An arginine sits on a helix of our target, a DUF1318 domain-containing protein from Robiginitomaculum sp., with a valine and a leucine beside it and a glutamate one turn along. That mix of charge and grease was the site for a 112-residue nanobody. Every structure here was a prediction, and every effect on binding was inferred from those models rather than measured.

The target sequence: MMKLATKFTSAVLALSLSVGGFALSASYASVAMAQTTSSKAIVDQAKTDNLVGERIDGYLALVNANAPAHVQAAVNEINIRRKSVYTKLARSGGTEVAVIARLSGEKLIAKAAPSTKIMGDDGVWRTR

The starting nanobody: EVQLVESGGGLVQAGGSLRLSCVASGITLSGRALAWYRQPPGNERDWVATIIRKSTYYADSVKGRFTVSRDNAKNTLYLQMNSLEPEDTATYYCWDYTNKIWGQGTLVTVSS

The two are predicted to dock like this:
């Protein structure tokens, strides 16, 4: 059985090798694949499960406050990474972080899958 | 062809008011993210204000004095500038984040 979890796994499939994982699967390839369980993969699944949504202000949020702790941790990590990117773009564009975040939020919502929970300016969750 | 054309600049005394307009052609401004920037003489372009849907954002130096707004029926972006100071002297540009285009600019000169 092929154990795929992330875009790293997709890259392995693109190489058509999949074998390296088995030869090294004894240890380091399997450990690396465990490390590919990323906050992105957790959030992507959580979006499918309607536990996480996209806010118009550019950040993820929990749709349900009772989400599992590992989902909340993944959201927090991604939001930290997002803020770092928004800060760099705001600096280079000579504007505020909140402006870049909002512009990114508009784009993220526009590209979201049809069933994704989104929150607009009124603070209300909707299905895209 | 998509164009943004600013107007309404001119000479005004400190403490005065001025309203800038940015008229779009070739695109509809409704729903777009739009901004005002300004370039003081001999300096780089500085961000002034942004409007995204109903949300507005302002540089600290203009908060409370400037108001960005949009009239979708006239396909026009506005910048209302009150309590003008000499430091507001600049060429003002509108910017469309989607098409990444600038207008040609309108000069505002604030005399002391």
């Amino acid at each position: 059985m092929m154990k795929l979890a992330t875009k790293f796994t997709s890259a392995v499939l693109a190489l058509s090798l999949s074998v390296g994982g088995f030869a090294l699967s004894a240890s380091y390839a399997s450990v690396a694949m465990a490390q590919t369980t990323s906050s992105k993969a957790i959030v992507d699944q959580a979006k499918t499960d309607n536990l996480v949504g996209e806010r118009i202000d550019g950040y993820l949020a929990l749709v349900n406050a009772n989400a599992p702790a590992h989902v909340q941790a993944a959201v927090n990590e991604i939001n930290i990474r997002r803020k770092s990117v928004y800060t760099k773009l705001a600096r280079s564009g000579g504007t505020e972080v909140a402006v870049i975040a909002r512009l990114s939020g508009e784009k993220l919502i526009a590209k979201a899958a049809p069933s994704t929970k989104i929150m607009g300016d009124d603070g209300v969750w909707r299905t895209r | 062809e998509v164009q943004l054309v600013e107007s309404g600049g001119g000479l005004v005394q400190a403490g005065g008011s001025l309203r800038l307009s940015c008229v779009a052609s070739g695109i509809t401004l409704s729903g777009r993210a739009l901004a005002w920037y300004r370039q003081p003489p001999g300096n780089e372009r500085d961000w002034v204000a942004t409007i995204i849907r109903k949300s507005t954002y302002y540089a600290d130096s203009v908060k409370g004095r400037f108001t960005v707004s949009r009239d979708n029926a006239k396909n026009t972006l506005y910048l209302q500038m009150n309590s003008l100071e000499p430091e507001d002297t600049a060429t003002y540009y509108c910017w469309d984040y989607t098409n990444k285009i600038w207008g040609q600019g309108t000069l505002v000169t604030v005399s002391s």

Numbering runs sequentially along each chain, with no antibody scheme. The arginine is target R102, its helical neighbours are A98, V99, L103 and E106, and T95 and E96 lie in an adjoining loop. The nanobody met them mainly through CDR2, along with framework W47 and Y97 of CDR3. Each round made an edit to the working design, the best one so far.

We began with T50→Y in CDR2, where the threonine rested against target V99. Predicted affinity fell sharply. No convincing bound arrangement emerged, possibly because a large ring could not fit where a small side chain had been.

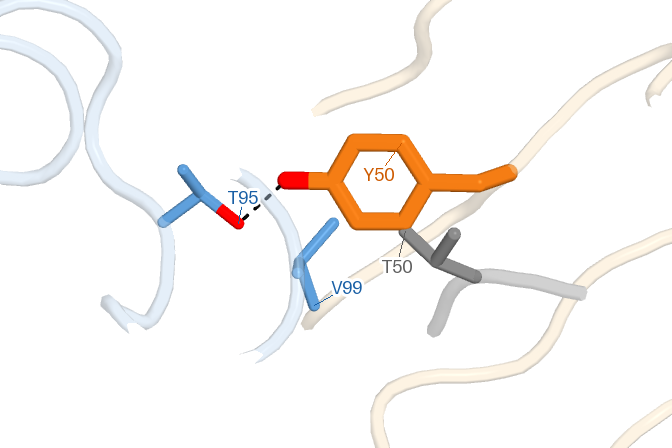
T50→Y near target T95 and V99, with the old side chain in gray, the new one in orange and target residues in blue. These views use one predicted model apiece and draw its polar contacts as dashes; the discussion ignores those that don't recur across predictions.

Next came I52→Y, at a CDR2 isoleucine that lay against target R102, L103 and E106. The variant was a poorer predicted binder. It docked differently, with the tyrosine hydrogen-bonding to the backbone of target G93 and touching G93, T95 and I100. The ring probably did not suit the original spot, and its new contacts did not make up the loss.

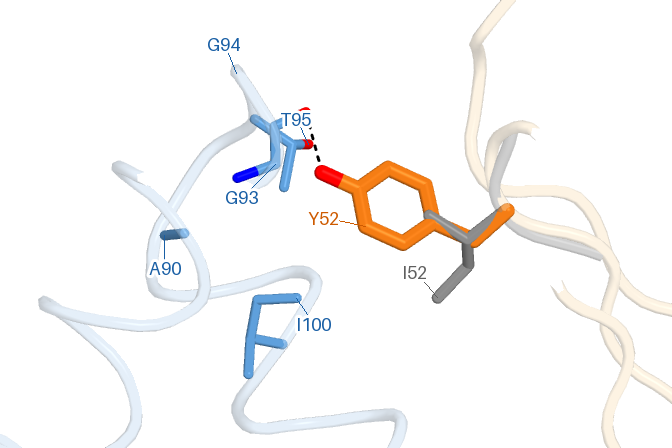
I52→Y overlaid on the earlier binder, with target A90, G93, G94, T95 and I100.

Round three tried T50→N, again at the threonine on target V99. This was predicted to destabilize the complex severely, and the model found no reliable pose. Asparagine is close to threonine in size, so bulk alone seems an unlikely explanation. Its polar amide is probably a poor substitute for threonine's methyl group next to a valine.

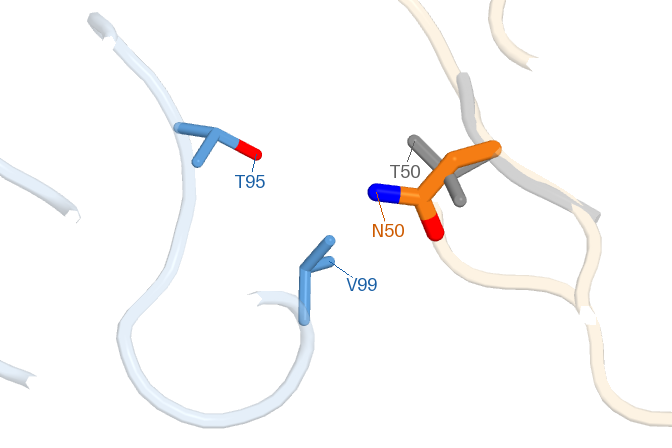
T50→N overlaid on the earlier pose, with target T95 and V99.

R53→L replaced a CDR2 arginine that formed a salt bridge with target E106 while sitting near the like charge of R102. Computed binding went far down, leaving no trustworthy placement. Leucine would remove both the repulsion and the salt bridge, and the result suggests that the bridge mattered more.

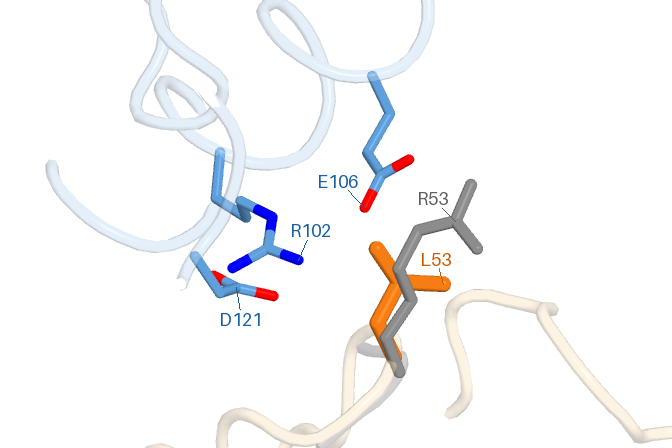
R53→L overlaid on the earlier pose, with target R102, E106 and D121.

In CDR3, T98→D changed a threonine that had no lasting contact with the target. The edit came out ahead in the prediction and entered the working design. The aspartate made no consistent contact either, so the contacts leave the gain unexplained. An effect on loop shape or overall charge is conceivable.

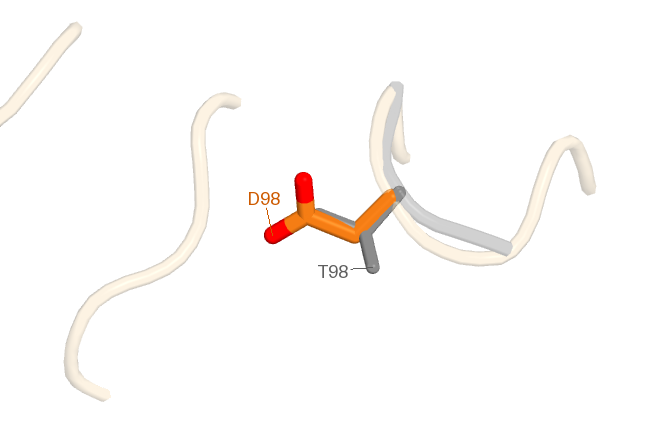
T98→D overlaid on the earlier binder, with no target residue near enough to draw.

Back in CDR2, Y57→N exchanged a tyrosine that lay across target A98, V99 and R102. The result was a much poorer predicted binder, with no dependable pose. A broad ring can cover small hydrophobic residues and the stem of an arginine at once, and a short amide presumably could not.

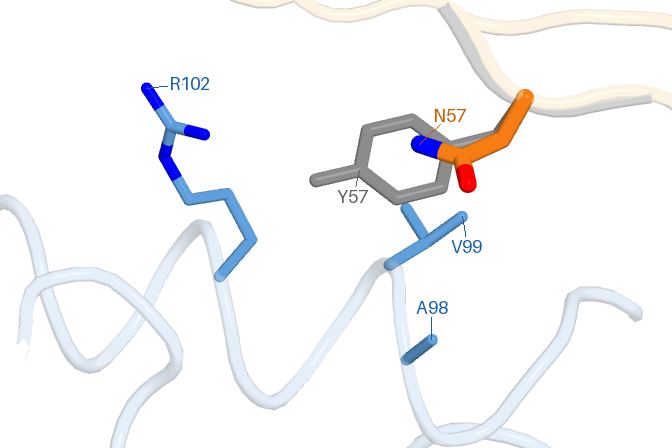
Y57→N overlaid on the earlier pose, with target A98, V99 and R102.

Round seven was Y97→D, at the CDR3 tyrosine leaning on target L103. Predicted affinity fell. The aspartate only grazed the leucine, and the likely cost was trading a large packing surface for a short, charged group beside a hydrophobic side chain.

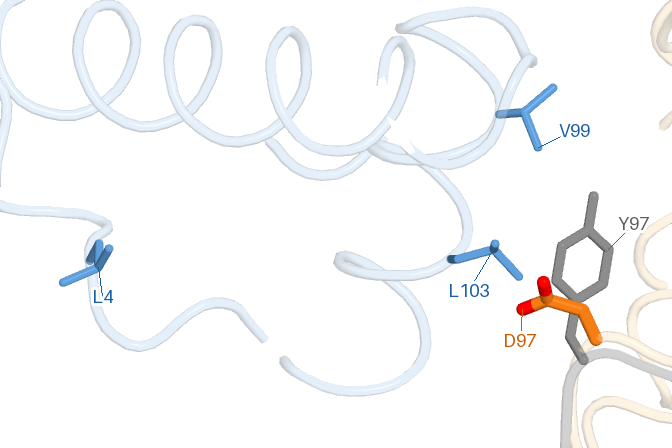
Y97→D with target L4, V99 and L103.

Y58→D put a negative charge in place of a CDR2 tyrosine that just brushed target E96. Computed binding was essentially unchanged, and the working design kept its tyrosine. The aspartate had the same marginal contact, perhaps too remote for the like charges to matter.

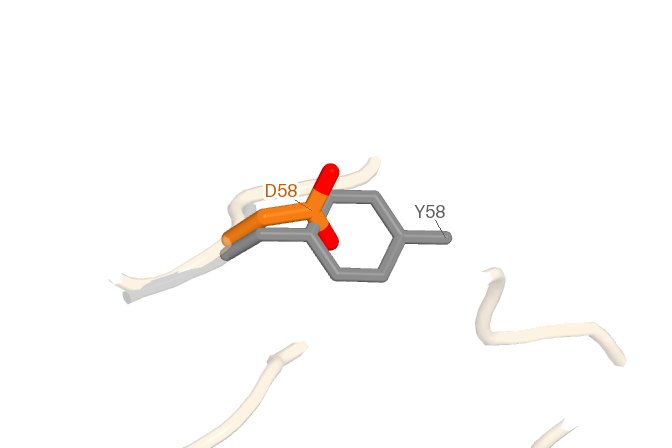
Y58→D, with no target residue near enough to draw.

With Y97→H, the tyrosine on target L103 gave way to another ring. This variant came out behind in the prediction. Histidine still packed against the leucine, so simply keeping the contact was not enough. Taken with the aspartate, it suggests that a larger, less polar surface suited this position.

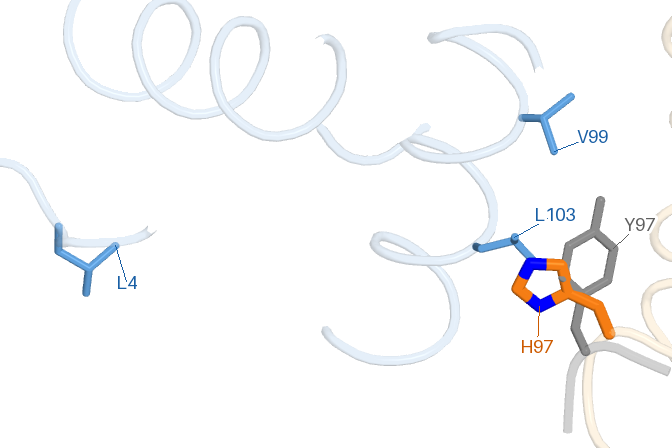
Y97→H with target L4, V99 and L103.

Then came I52→H, at the isoleucine nestled among target R102, L103 and E106. Predicted affinity dropped steeply, and the nanobody could not be placed with confidence. A flat, polar ring was probably a poor match for the leucine and the hydrocarbon stems of the two charged residues.

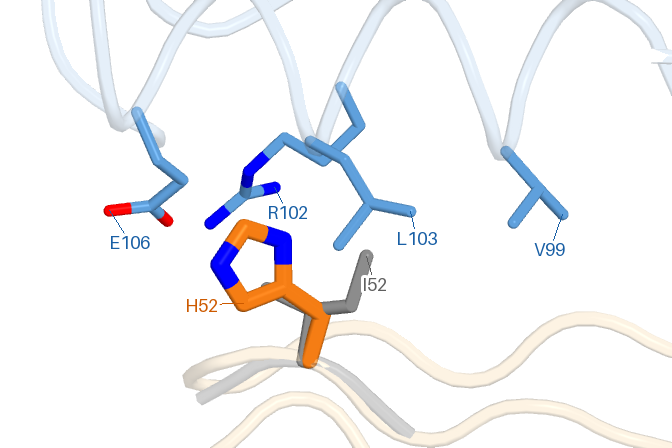
I52→H overlaid on the earlier pose, with target V99, R102, L103 and E106.

Y58→R offered a positive charge at the tyrosine that skimmed target E96. The prediction stayed about level, and the edit was not kept. Arginine, too, scarcely reached the glutamate. With neither charge making a difference, this position appeared to lie outside the part of the interface that counted.

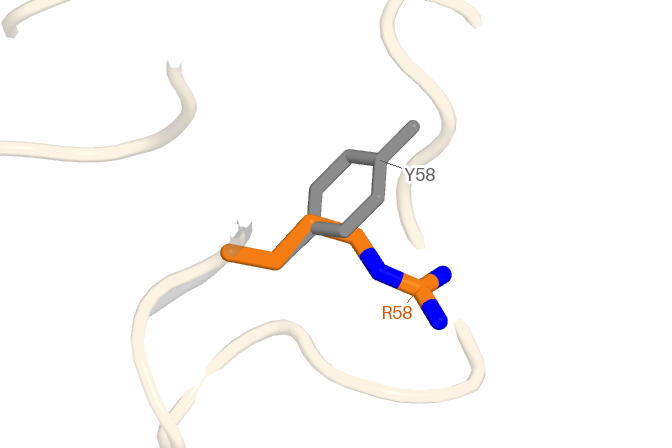
Y58→R, with no target residue near enough to draw.

S55→A removed the hydroxyl from a CDR2 serine that hydrogen-bonded to target R102. It was predicted to stabilize the complex, and it joined D98 in the working design. The alanine touched R102 only lightly, so the contacts do not account for the improvement. A hydrogen bond exposed to water often earns little, and alanine may have suited the loop's shape better.

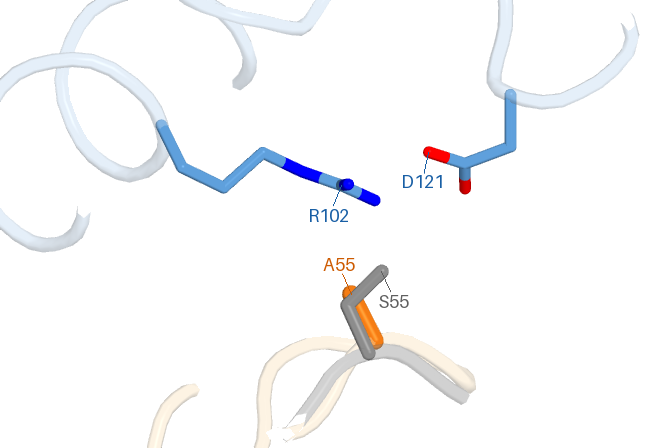
S55→A with target R102 and D121.

I52→F placed a wholly nonpolar ring at the isoleucine touching target R102, L103 and E106. Computed binding went down heavily, with no credible docking. Tyrosine, histidine and phenylalanine had now all lost ground here despite their different polarities. That points to shape, with a branched aliphatic side chain apparently fitting where a rigid ring did not.

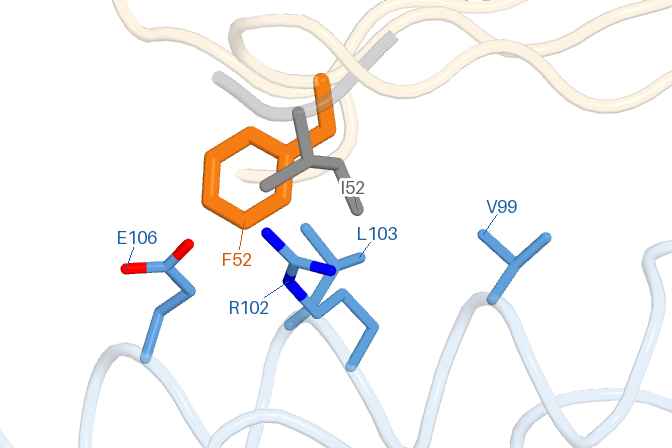
I52→F with target V99, R102, L103 and E106.

D98→F revisited the CDR3 aspartate, which stood clear of the target. The variant was a poorer predicted binder, so the aspartate stayed. Phenylalanine found no stable contact either. Aspartate had thus outdone both threonine and phenylalanine, presumably through some indirect effect that the contacts did not reveal.

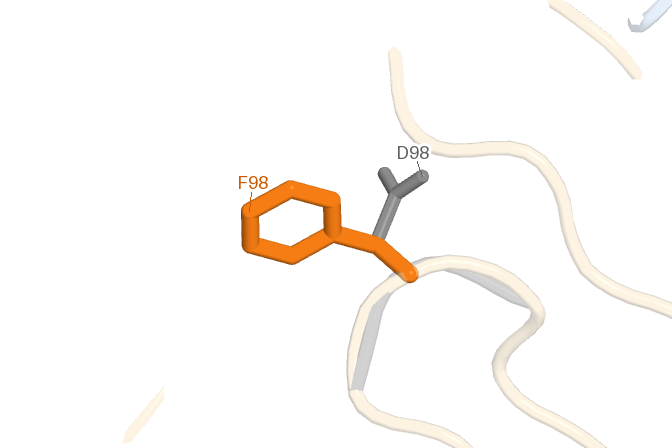
D98→F overlaid on the earlier binder, with no target residue near enough to draw.

T50→I made the threonine against target V99 larger and more hydrophobic. It came out far behind in the prediction. The isoleucine packed on both V99 and L103, but a hydrogen bond from the nanobody's framework Y37 to the backbone of target G93 disappeared. The extra bulk may have shifted the two surfaces. Alongside the tyrosine and asparagine results, this suggests a position sensitive to both size and chemistry.

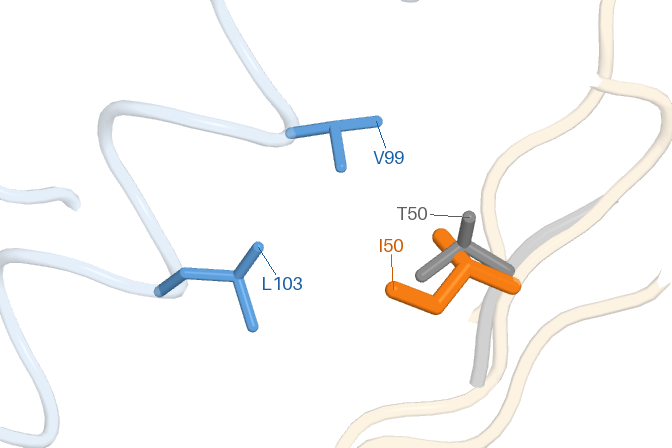
T50→I with target V99 and L103.

In CDR1, A33→I enlarged an alanine that made only glancing contact with target L103. The edit was predicted to destabilize the complex greatly. The new side chain did pack on L103, but the nanobody's I52 lost its contact with target E106. Filling this space probably pushed CDR2 away from a better fit.

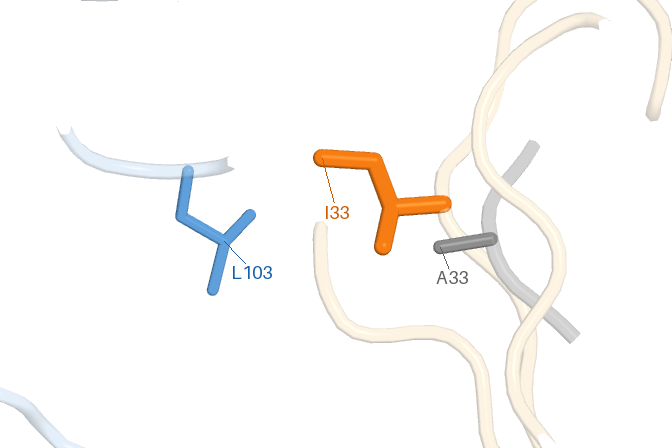
A33→I with target L103.

The best design overall was the one from round twelve, carrying T98→D and S55→A, and it was a far better predicted binder than the start.

Its sequence: EVQLVESGGGLVQAGGSLRLSCVASGITLSGRALAWYRQPPGNERDWVATIIRKATYYADSVKGRFTVSRDNAKNTLYLQMNSLEPEDTATYYCWDYDNKIWGQGTLVTVSS

Its interface was modelled with confidence. The original packing and the salt bridge remained, and the nanobody's Y37 hydrogen-bonded to the backbone of target G93. Framework D60 sat near the like charge of target E96, a pairing that no round tested.

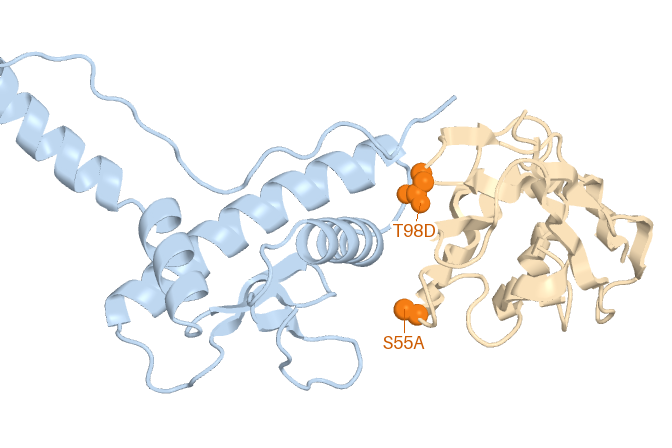
The whole final complex, with the target in pale blue, the binder in pale orange and the side chains that differ from the start as orange spheres.

So what does this target want? The predictions favor a close fit over its helix. On the nanobody, that means a small threonine at 50 against target V99, a branched isoleucine at 52 among target R102, L103 and E106, and an arginine at 53 to pair with E106. It also means broad tyrosine rings at 57, over target A98, V99 and R102, and at 97, on target L103. Framework W47 and Y37 completed the modelled interface, though neither was varied.

Around that core, the predictions favor alanine at binder positions 33 and 55 and aspartate at 98, while position 58 tolerated either charge. They argue against rings at 52, a bulkier side chain or an amide at 50, losing the positive charge at 53, and smaller polar replacements for the tyrosines at 57 and 97. They also argue against adding bulk just to reach target L103, since each such new contact came with the loss of another and with much weaker predicted binding.